User: What surface of the target does this nanobody cover? The target is an aryl-sulfate sulfotransferase from Alphaproteobacteria, possibly just one domain of it.

Target sequence: MQKRSIEIAGHRTSVSLEDSFWMALADYARLNGQTVNALVTEIDATRDGDTNLSSAIRQFLLAAARAGRLPLPAPAAD

Starting nanobody: QVQLVESGGGLVQAGDSLRLSCAASGRPVSDYNMGWFRQALGKEREFVAVILAYNGRTYYTDSVKGRFTISRDNAKNTVYLQMNSLKPEDTAVYYCARSYSFLLRRSLHASGYDYWGQGTQVTVSS

Here is the predicted structure of the unmutated complex.
Amino acid sequence: MQKRSIEIAGHRTSVSLEDSFWMALADYARLNGQTVNALVTEIDATRDGDTNLSSAIRQFLLAAARAGRLPLPAPAAD
Amino acid sequence: QVQLVESGGGLVQAGDSLRLSCAASGRPVSDYNMGWFRQALGKEREFVAVILAYNGRTYYTDSVKGRFTISRDNAKNTVYLQMNSLKPEDTAVYYCARSYSFLLRRSLHASGYDYWGQGTQVTVSS
Repeated sequence: MQKRSIEIAGHRTSVSLEDSFWMALADYARLNGQTVNALVTEIDATRDGDTNLSSAIRQFLLAAARAGRLPLPAPAAD
Repeated sequence: QVQLVESGGGLVQAGDSLRLSCAASGRPVSDYNMGWFRQALGKEREFVAVILAYNGRTYYTDSVKGRFTISRDNAKNTVYLQMNSLKPEDTAVYYCARSYSFLLRRSLHASGYDYWGQGTQVTVSS
């Protein structure tokens, strides 16, 4: 579990994620040409109000992995 | 391989309701931001509604808020647009689309979508 400071809407916020999620978050941001701060800001803006930010990030990354939007081996051609 | 097939359009009177369906083949609709767009005669395709993949939240263009509801049925791999209190200005071809992005800001624009249905006509007479 690593804690990092992320700037959101002009305020710094502390986010704690397991190392594998930090790696996946950085990978997704890189693939989309944006910073981790910008990506976290987008997730924060769209999360449910009763879902904490770390949980929303994990849910986002899980959905992205299921959709093949993270660096995984290319699926076999159909 | 990915196909999106809209149905449920038709001719109705102002105040009526319609439910549009978008049957998807291939990967589950819940894995993607899914959107509805519409195109009136002589106008550009415009955003109507989106449901986000990761948490199921929904967003709407201002002119349909409170009247239209996007939803999905994951068991049927289908996305719906429930359209209540229809107005003549809702007349358009309605398109279902699948986004390549998980980001809301990209899914609010047609350029954020890489798969489109053929469209279904909705005509609302006064």

Reply: It covers a mostly helical patch and the adjoining loops. Target Phe60 and several alanines form a nonpolar area, with Glu42, Thr46, Asp48, Arg66 and Arg69 providing polar groups around it. Numbering is sequential along each chain and follows no antibody scheme. All structures and effects here come from a prediction model, so real binding may differ.

User: What does D31T+Y100N do? In the binder, Asp31 of CDR1 forms a salt bridge with target Arg66, and the Tyr100 backbone in CDR3 hydrogen-bonds to target Arg69.

Reply: The pair is predicted to be helpful, and this becomes the best design so far. Asn100 keeps the backbone bond, while the Thr31 backbone and binder Tyr32 also engage Arg69. That may outweigh losing the bonds to Arg66, though neither mutation can be credited alone.

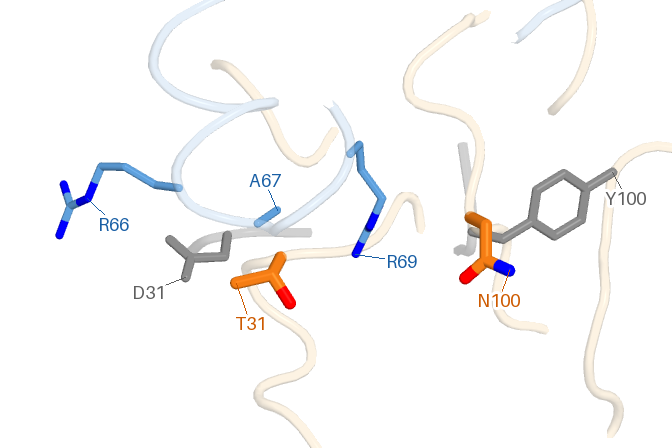
D31T+Y100N near target Arg66, Ala67 and Arg69, with old side chains gray, new ones orange and target residues blue. Here and below, any dashes link polar atoms that lie close in one sampled model; the text goes by what most predictions agree on, which may be fewer bonds.

User: And R57S in CDR2? Arg57 bonds to the backbone of target Thr46 and Arg47 and forms a salt bridge with Asp48.

Reply: It is predicted to be harmless, with no real gain, so Arg57 stays. Ser57 only grazes Thr46. The lost polar contacts may be worth little because water competes for them.

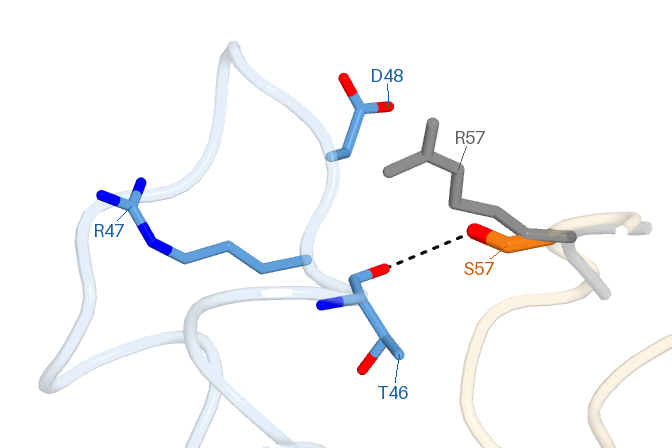
R57S beside target Thr46, Arg47 and Asp48.

User: What about Y54F? Tyr54 in CDR2 hydrogen-bonds to target Thr46 and rests against Phe60.

Reply: This design ranks lower. Phe54 lies against target Ile43, Ala56, Gln59 and Phe60 but has no hydroxyl to bond with Thr46. The site seems to favor a ring with a polar tip.

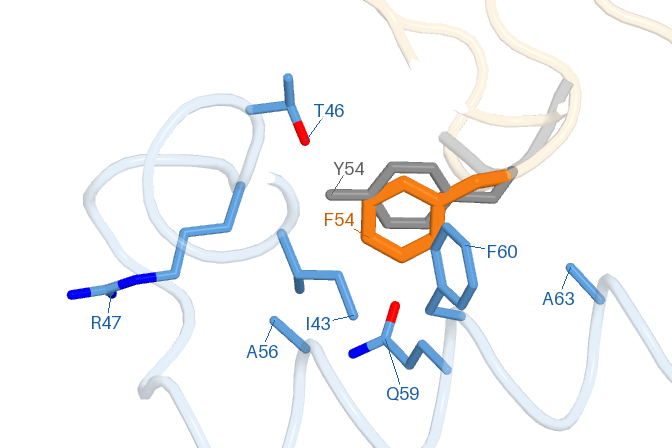
Y54F among target Ile43, Thr46, Gln59 and Phe60.

User: How does Y54T+L103S fare? Besides Tyr54, it replaces CDR3's Leu103, which touches target Tyr28, Asn32, Gln34 and Glu42.

Reply: The predicted effect is strongly negative, and no reliable binding arrangement emerges. Threonine probably cannot reach as far as tyrosine, and serine offers much less nonpolar surface than leucine. Either could be responsible.

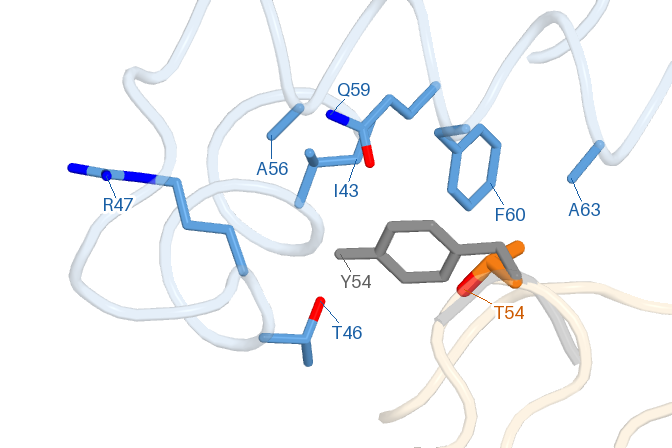
Y54T laid onto the earlier design's pose, near target Thr46 and Phe60.

User: What happens with N100S+F102Y? The Asn100 backbone bonds to target Arg69. Phe102 bonds through its backbone to target Tyr28 and sits against Phe60, Ala63, Ala64, Ala67 and Arg69.

Reply: It ranks far lower, and the model cannot place the nanobody with confidence. The added hydroxyl might crowd that site, or Ser100 might alter the loop's shape.

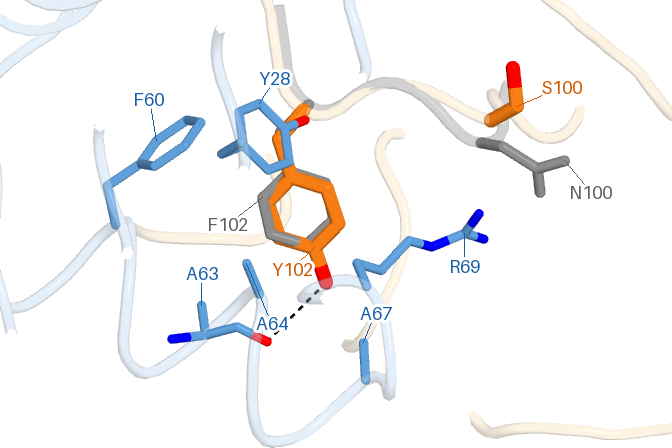
N100S+F102Y near target Tyr28, Phe60, Ala63 and Arg69.

User: And F102P+R105W? Phe102 occupies that same site, and the Arg105 backbone bonds to target Glu42.

Reply: The pair is expected to reduce affinity sharply, leaving the docking uncertain. Proline restricts the backbone and lacks an amide hydrogen, while tryptophan adds bulk and removes a positive charge near Glu42. Both are plausible causes.

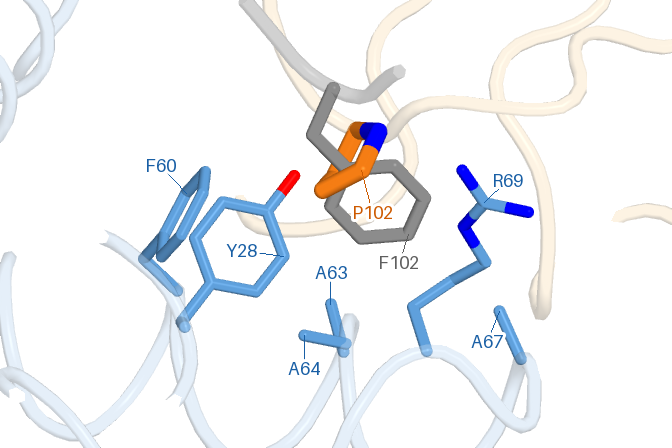
F102P with target Tyr28, Phe60, Ala64 and Arg69.

User: What comes of L52S+S99P? Leu52 in CDR2 rests on target Thr46, and Ser99 in CDR3 just brushes Arg69.

Reply: These mutations are predicted to be very harmful. There is no trustworthy complex to inspect, but serine may leave Thr46 less covered, and proline may bend the start of CDR3.

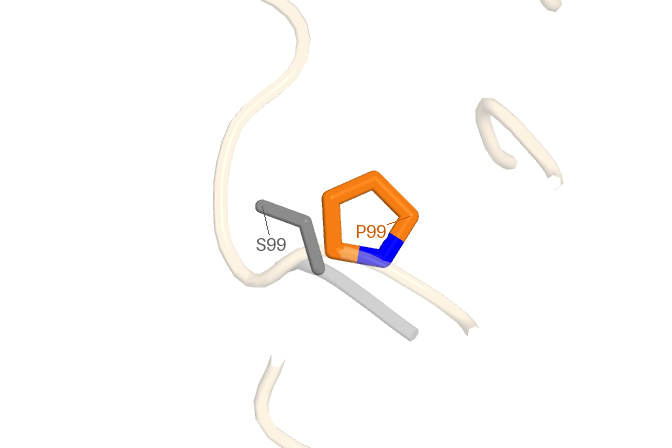
S99P, with no target residue near enough to be drawn.

User: How about N55H+L104S? Asn55 bonds to the backbone of target Thr46. Leu104 leans on Thr46 too, and its backbone bonds to Glu42.

Reply: This ranks much lower, with no dependable placement. Both mutations alter the surroundings of Thr46: histidine may not reproduce asparagine's bonding geometry, and serine gives up nonpolar contact.

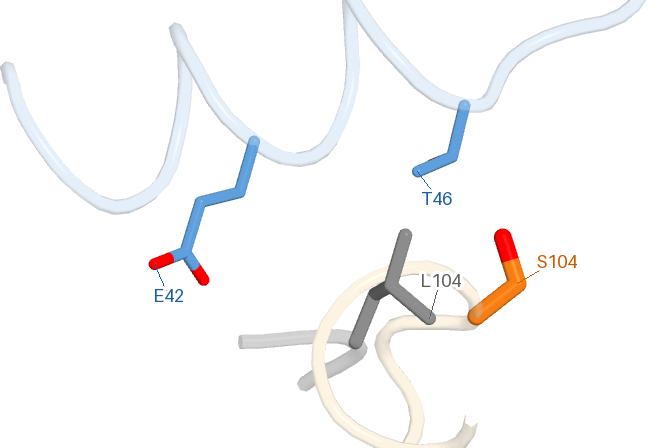
L104S beside target Glu42 and Thr46.

User: What does Y54K+F102H do? Both original rings touch target Phe60, and Tyr54 also bonds to Thr46.

Reply: The predicted effect is large and negative, and the binding mode is unresolved. Lysine and perhaps histidine would bring positive charge toward a nonpolar area flanked by arginines, which may be unfavorable.

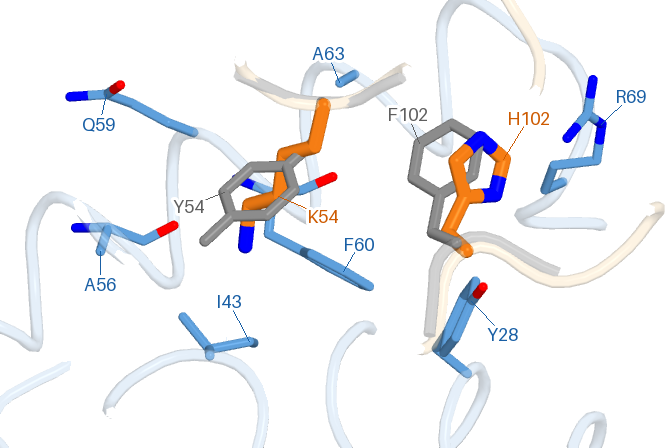
Y54K+F102H laid onto the earlier design's pose, near target Tyr28, Ile43, Phe60 and Arg69.

User: And S101D? Ser101 in CDR3 makes only faint contact with target Tyr28 and Asn32.

Reply: It is predicted to be harmful. Asp101 forms a salt bridge with target Arg69, but binder Thr31 and Tyr32 lose their hold on that arginine. The new pairing may come at the expense of more useful contacts.

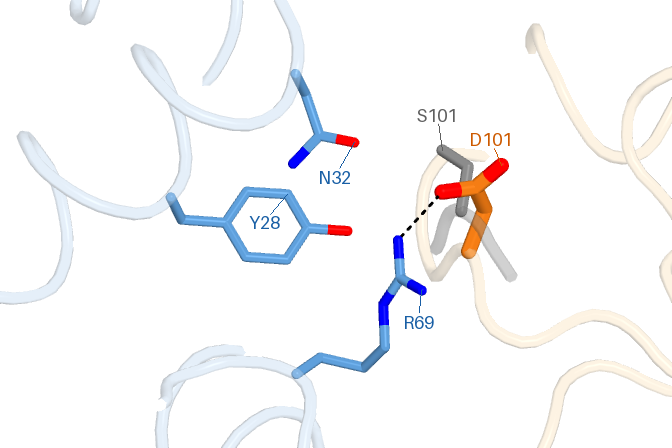
S101D with target Tyr28, Asn32 and Arg69.

User: What about N55I+R57K? Both original residues bond to the target backbone at Thr46, and Arg57 also reaches Arg47 and Asp48.

Reply: The design ranks far lower and yields no convincing complex. Since position 57 tolerates serine, suspicion falls on Ile55, whose side chain cannot hydrogen-bond, though lysine is not ruled out.

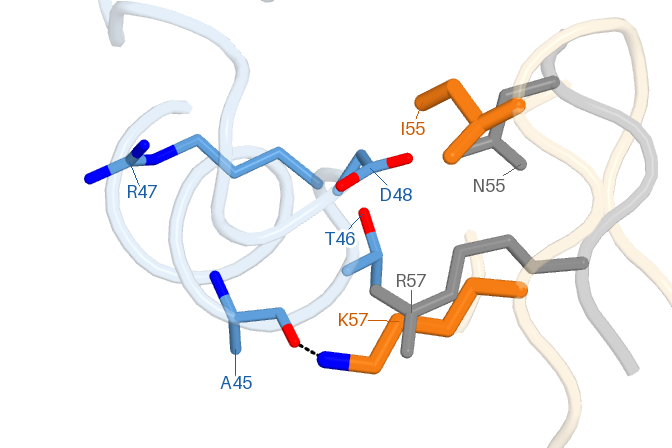
N55I+R57K along target Ala45, Thr46, Arg47 and Asp48.

User: How does S99Q fare? Ser99 has just its light contact with target Arg69.

Reply: It is expected to reduce affinity. Gln99 finds no lasting contact, binder Arg27 moves close to the like-charged Arg69, and CDR3 loses contacts with target Tyr28 and Glu42. The longer side chain may push the loops out of position.

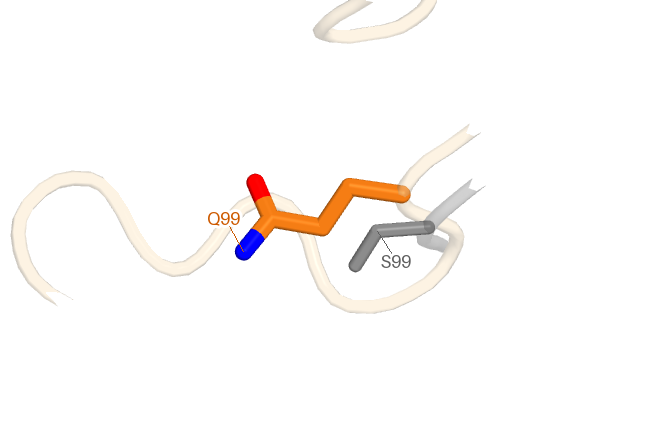
S99Q, with no target residue within drawing range.

User: And R27Y+Y54F? Arg27 in CDR1 skims target Ala67, while Tyr54 contacts Thr46 and Phe60.

Reply: Together they are predicted to be very harmful. Tyr27 makes no consistent contact, Phe54 again lacks the Thr46 bond, and binder Thr31 loses its bond to target Arg69. The drop exceeds that of Y54F alone, suggesting that R27Y adds to it.

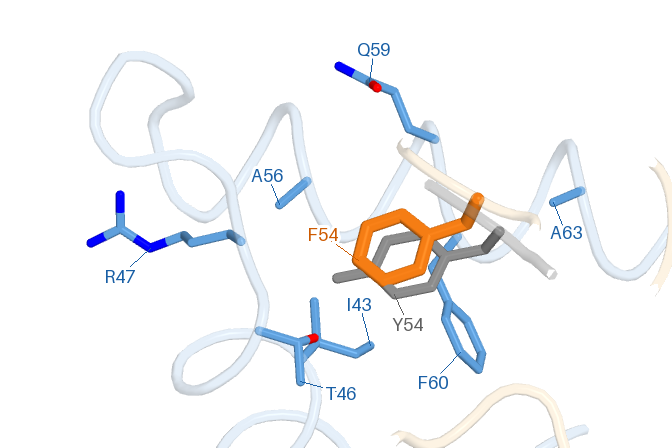
Y54F near target Thr46, Ala56, Gln59 and Phe60.

User: What happens with L52S+L103N? Leu52 covers target Thr46, and Leu103 touches Tyr28, Asn32, Gln34 and Glu42.

Reply: It ranks much lower, and the nanobody's position is again uncertain. Every design so far that makes either leucine polar fares badly, hinting that their nonpolar bulk matters, but each carries a second mutation.

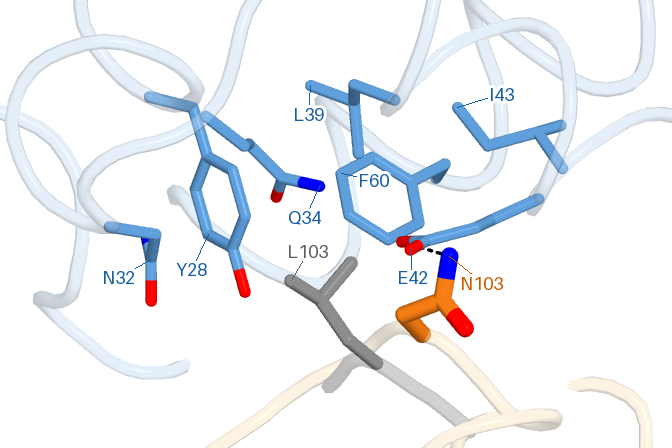
L103N among target Tyr28, Asn32, Gln34 and Glu42.

User: What does Y32A+S99G do? Binder Tyr32 lies against target Arg69, which Ser99 hardly reaches.

Reply: The predicted effect is positive, making this the best design so far. Ala32 scarcely touches Arg69, but the Gly99 backbone now bonds to it, and binder Thr31 meets target Ala67. Smaller residues may let the loops settle closer, which would fit the lower ranks with glutamine or proline at 99. The two mutations' shares are unknown.

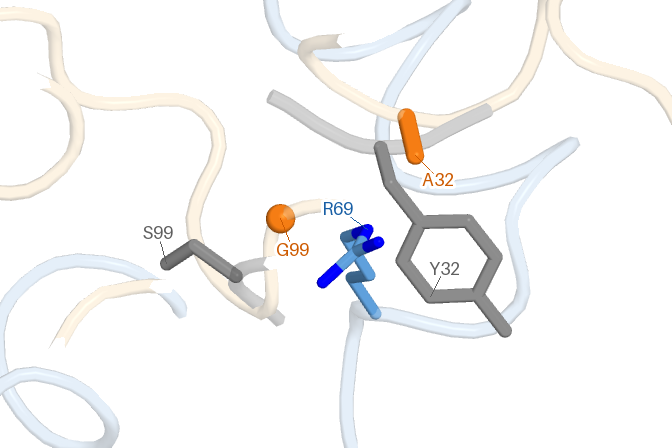
Y32A+S99G beside target Arg69.

User: And F102E on that design? Phe102 still contacts target Tyr28, Phe60, Ala63, Ala64, Ala67 and Arg69.

Reply: It is expected to enhance affinity greatly and is carried forward. Glu102 keeps most of those contacts, adds a hydrogen bond to Tyr28 and forms a salt bridge with Arg69, although Gly99 loses its bond there. Its carbon stem probably covers the nonpolar area while its carboxylate satisfies both polar partners. Tyrosine, proline and histidine lack that charge, though they appear only in paired mutations on an earlier design.

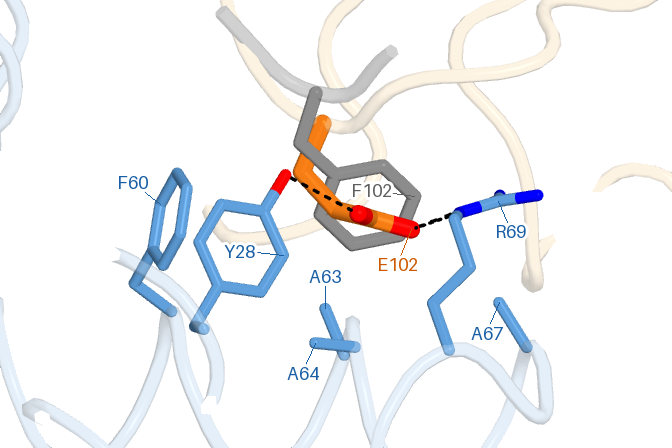
F102E among target Tyr28, Phe60, Ala63, Ala64 and Arg69.

User: What about Y54G+N55I? Tyr54 now bonds to target Ile43, Thr46 and Arg47 and rests against Ala56, Gln59 and Phe60. Asn55 bonds to the Thr46 backbone.

Reply: This ranks far lower and is not kept. Gly54 has no stable contact, Ile55 merely grazes Gln59, and binder Leu52 leaves Thr46. CDR2 seems to lose much of its grip.

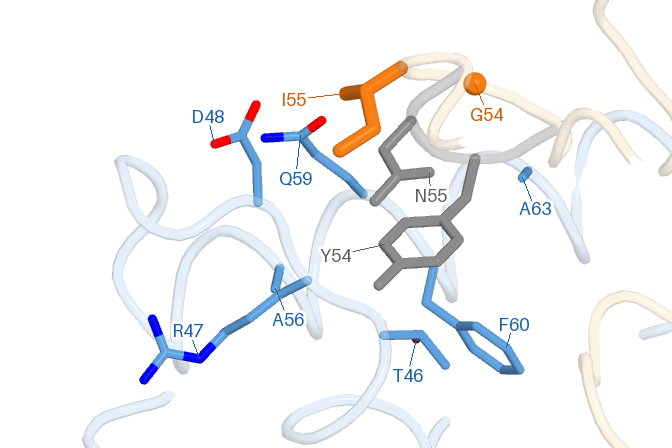
Y54G+N55I near target Thr46, Arg47, Gln59 and Phe60.

User: Which design is best overall?

Reply: The one carrying D31T+Y32A+S99G+Y100N+F102E. It ranks far higher than the start, and its interface is predicted with confidence.

Final sequence: QVQLVESGGGLVQAGDSLRLSCAASGRPVSTANMGWFRQALGKEREFVAVILAYNGRTYYTDSVKGRFTISRDNAKNTVYLQMNSLKPEDTAVYYCARGNSELLRRSLHASGYDYWGQGTQVTVSS

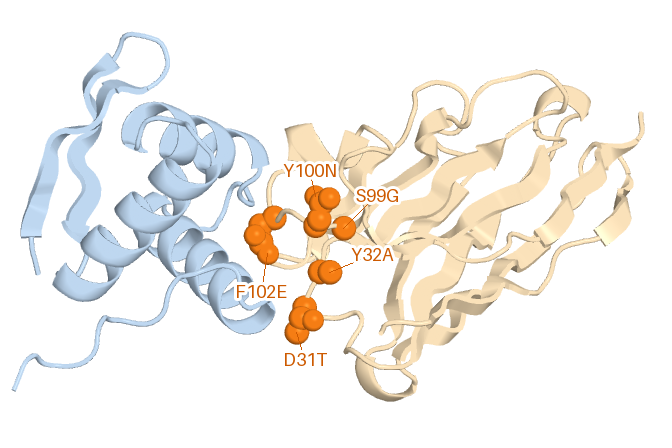
The final complex, with the target pale blue, the binder pale orange and side chains that differ from the start as orange spheres.

User: What does this target want from a binder?

Reply: The predictions favor two anchors, both touching target Phe60. One is glutamate at binder position 102, reaching target Tyr28 and Arg69. The other is tyrosine at 54, supplying both a ring and a hydroxyl near target Thr46. Around them, they favor leucines at 52, 103 and 104, hydrogen-bonding asparagine at 55, and small residues at 32 and 99, alongside Thr31 and Asn100, although most of that evidence comes from paired mutations.

They weigh against removing the Tyr54 hydroxyl, making those leucines polar, lengthening the side chain at 99 or putting proline at 99 or 102. Salt bridges depend on placement: Arg57's appears dispensable, and an acid paired with target Arg69 is predicted to be harmful at 101 but very helpful at 102.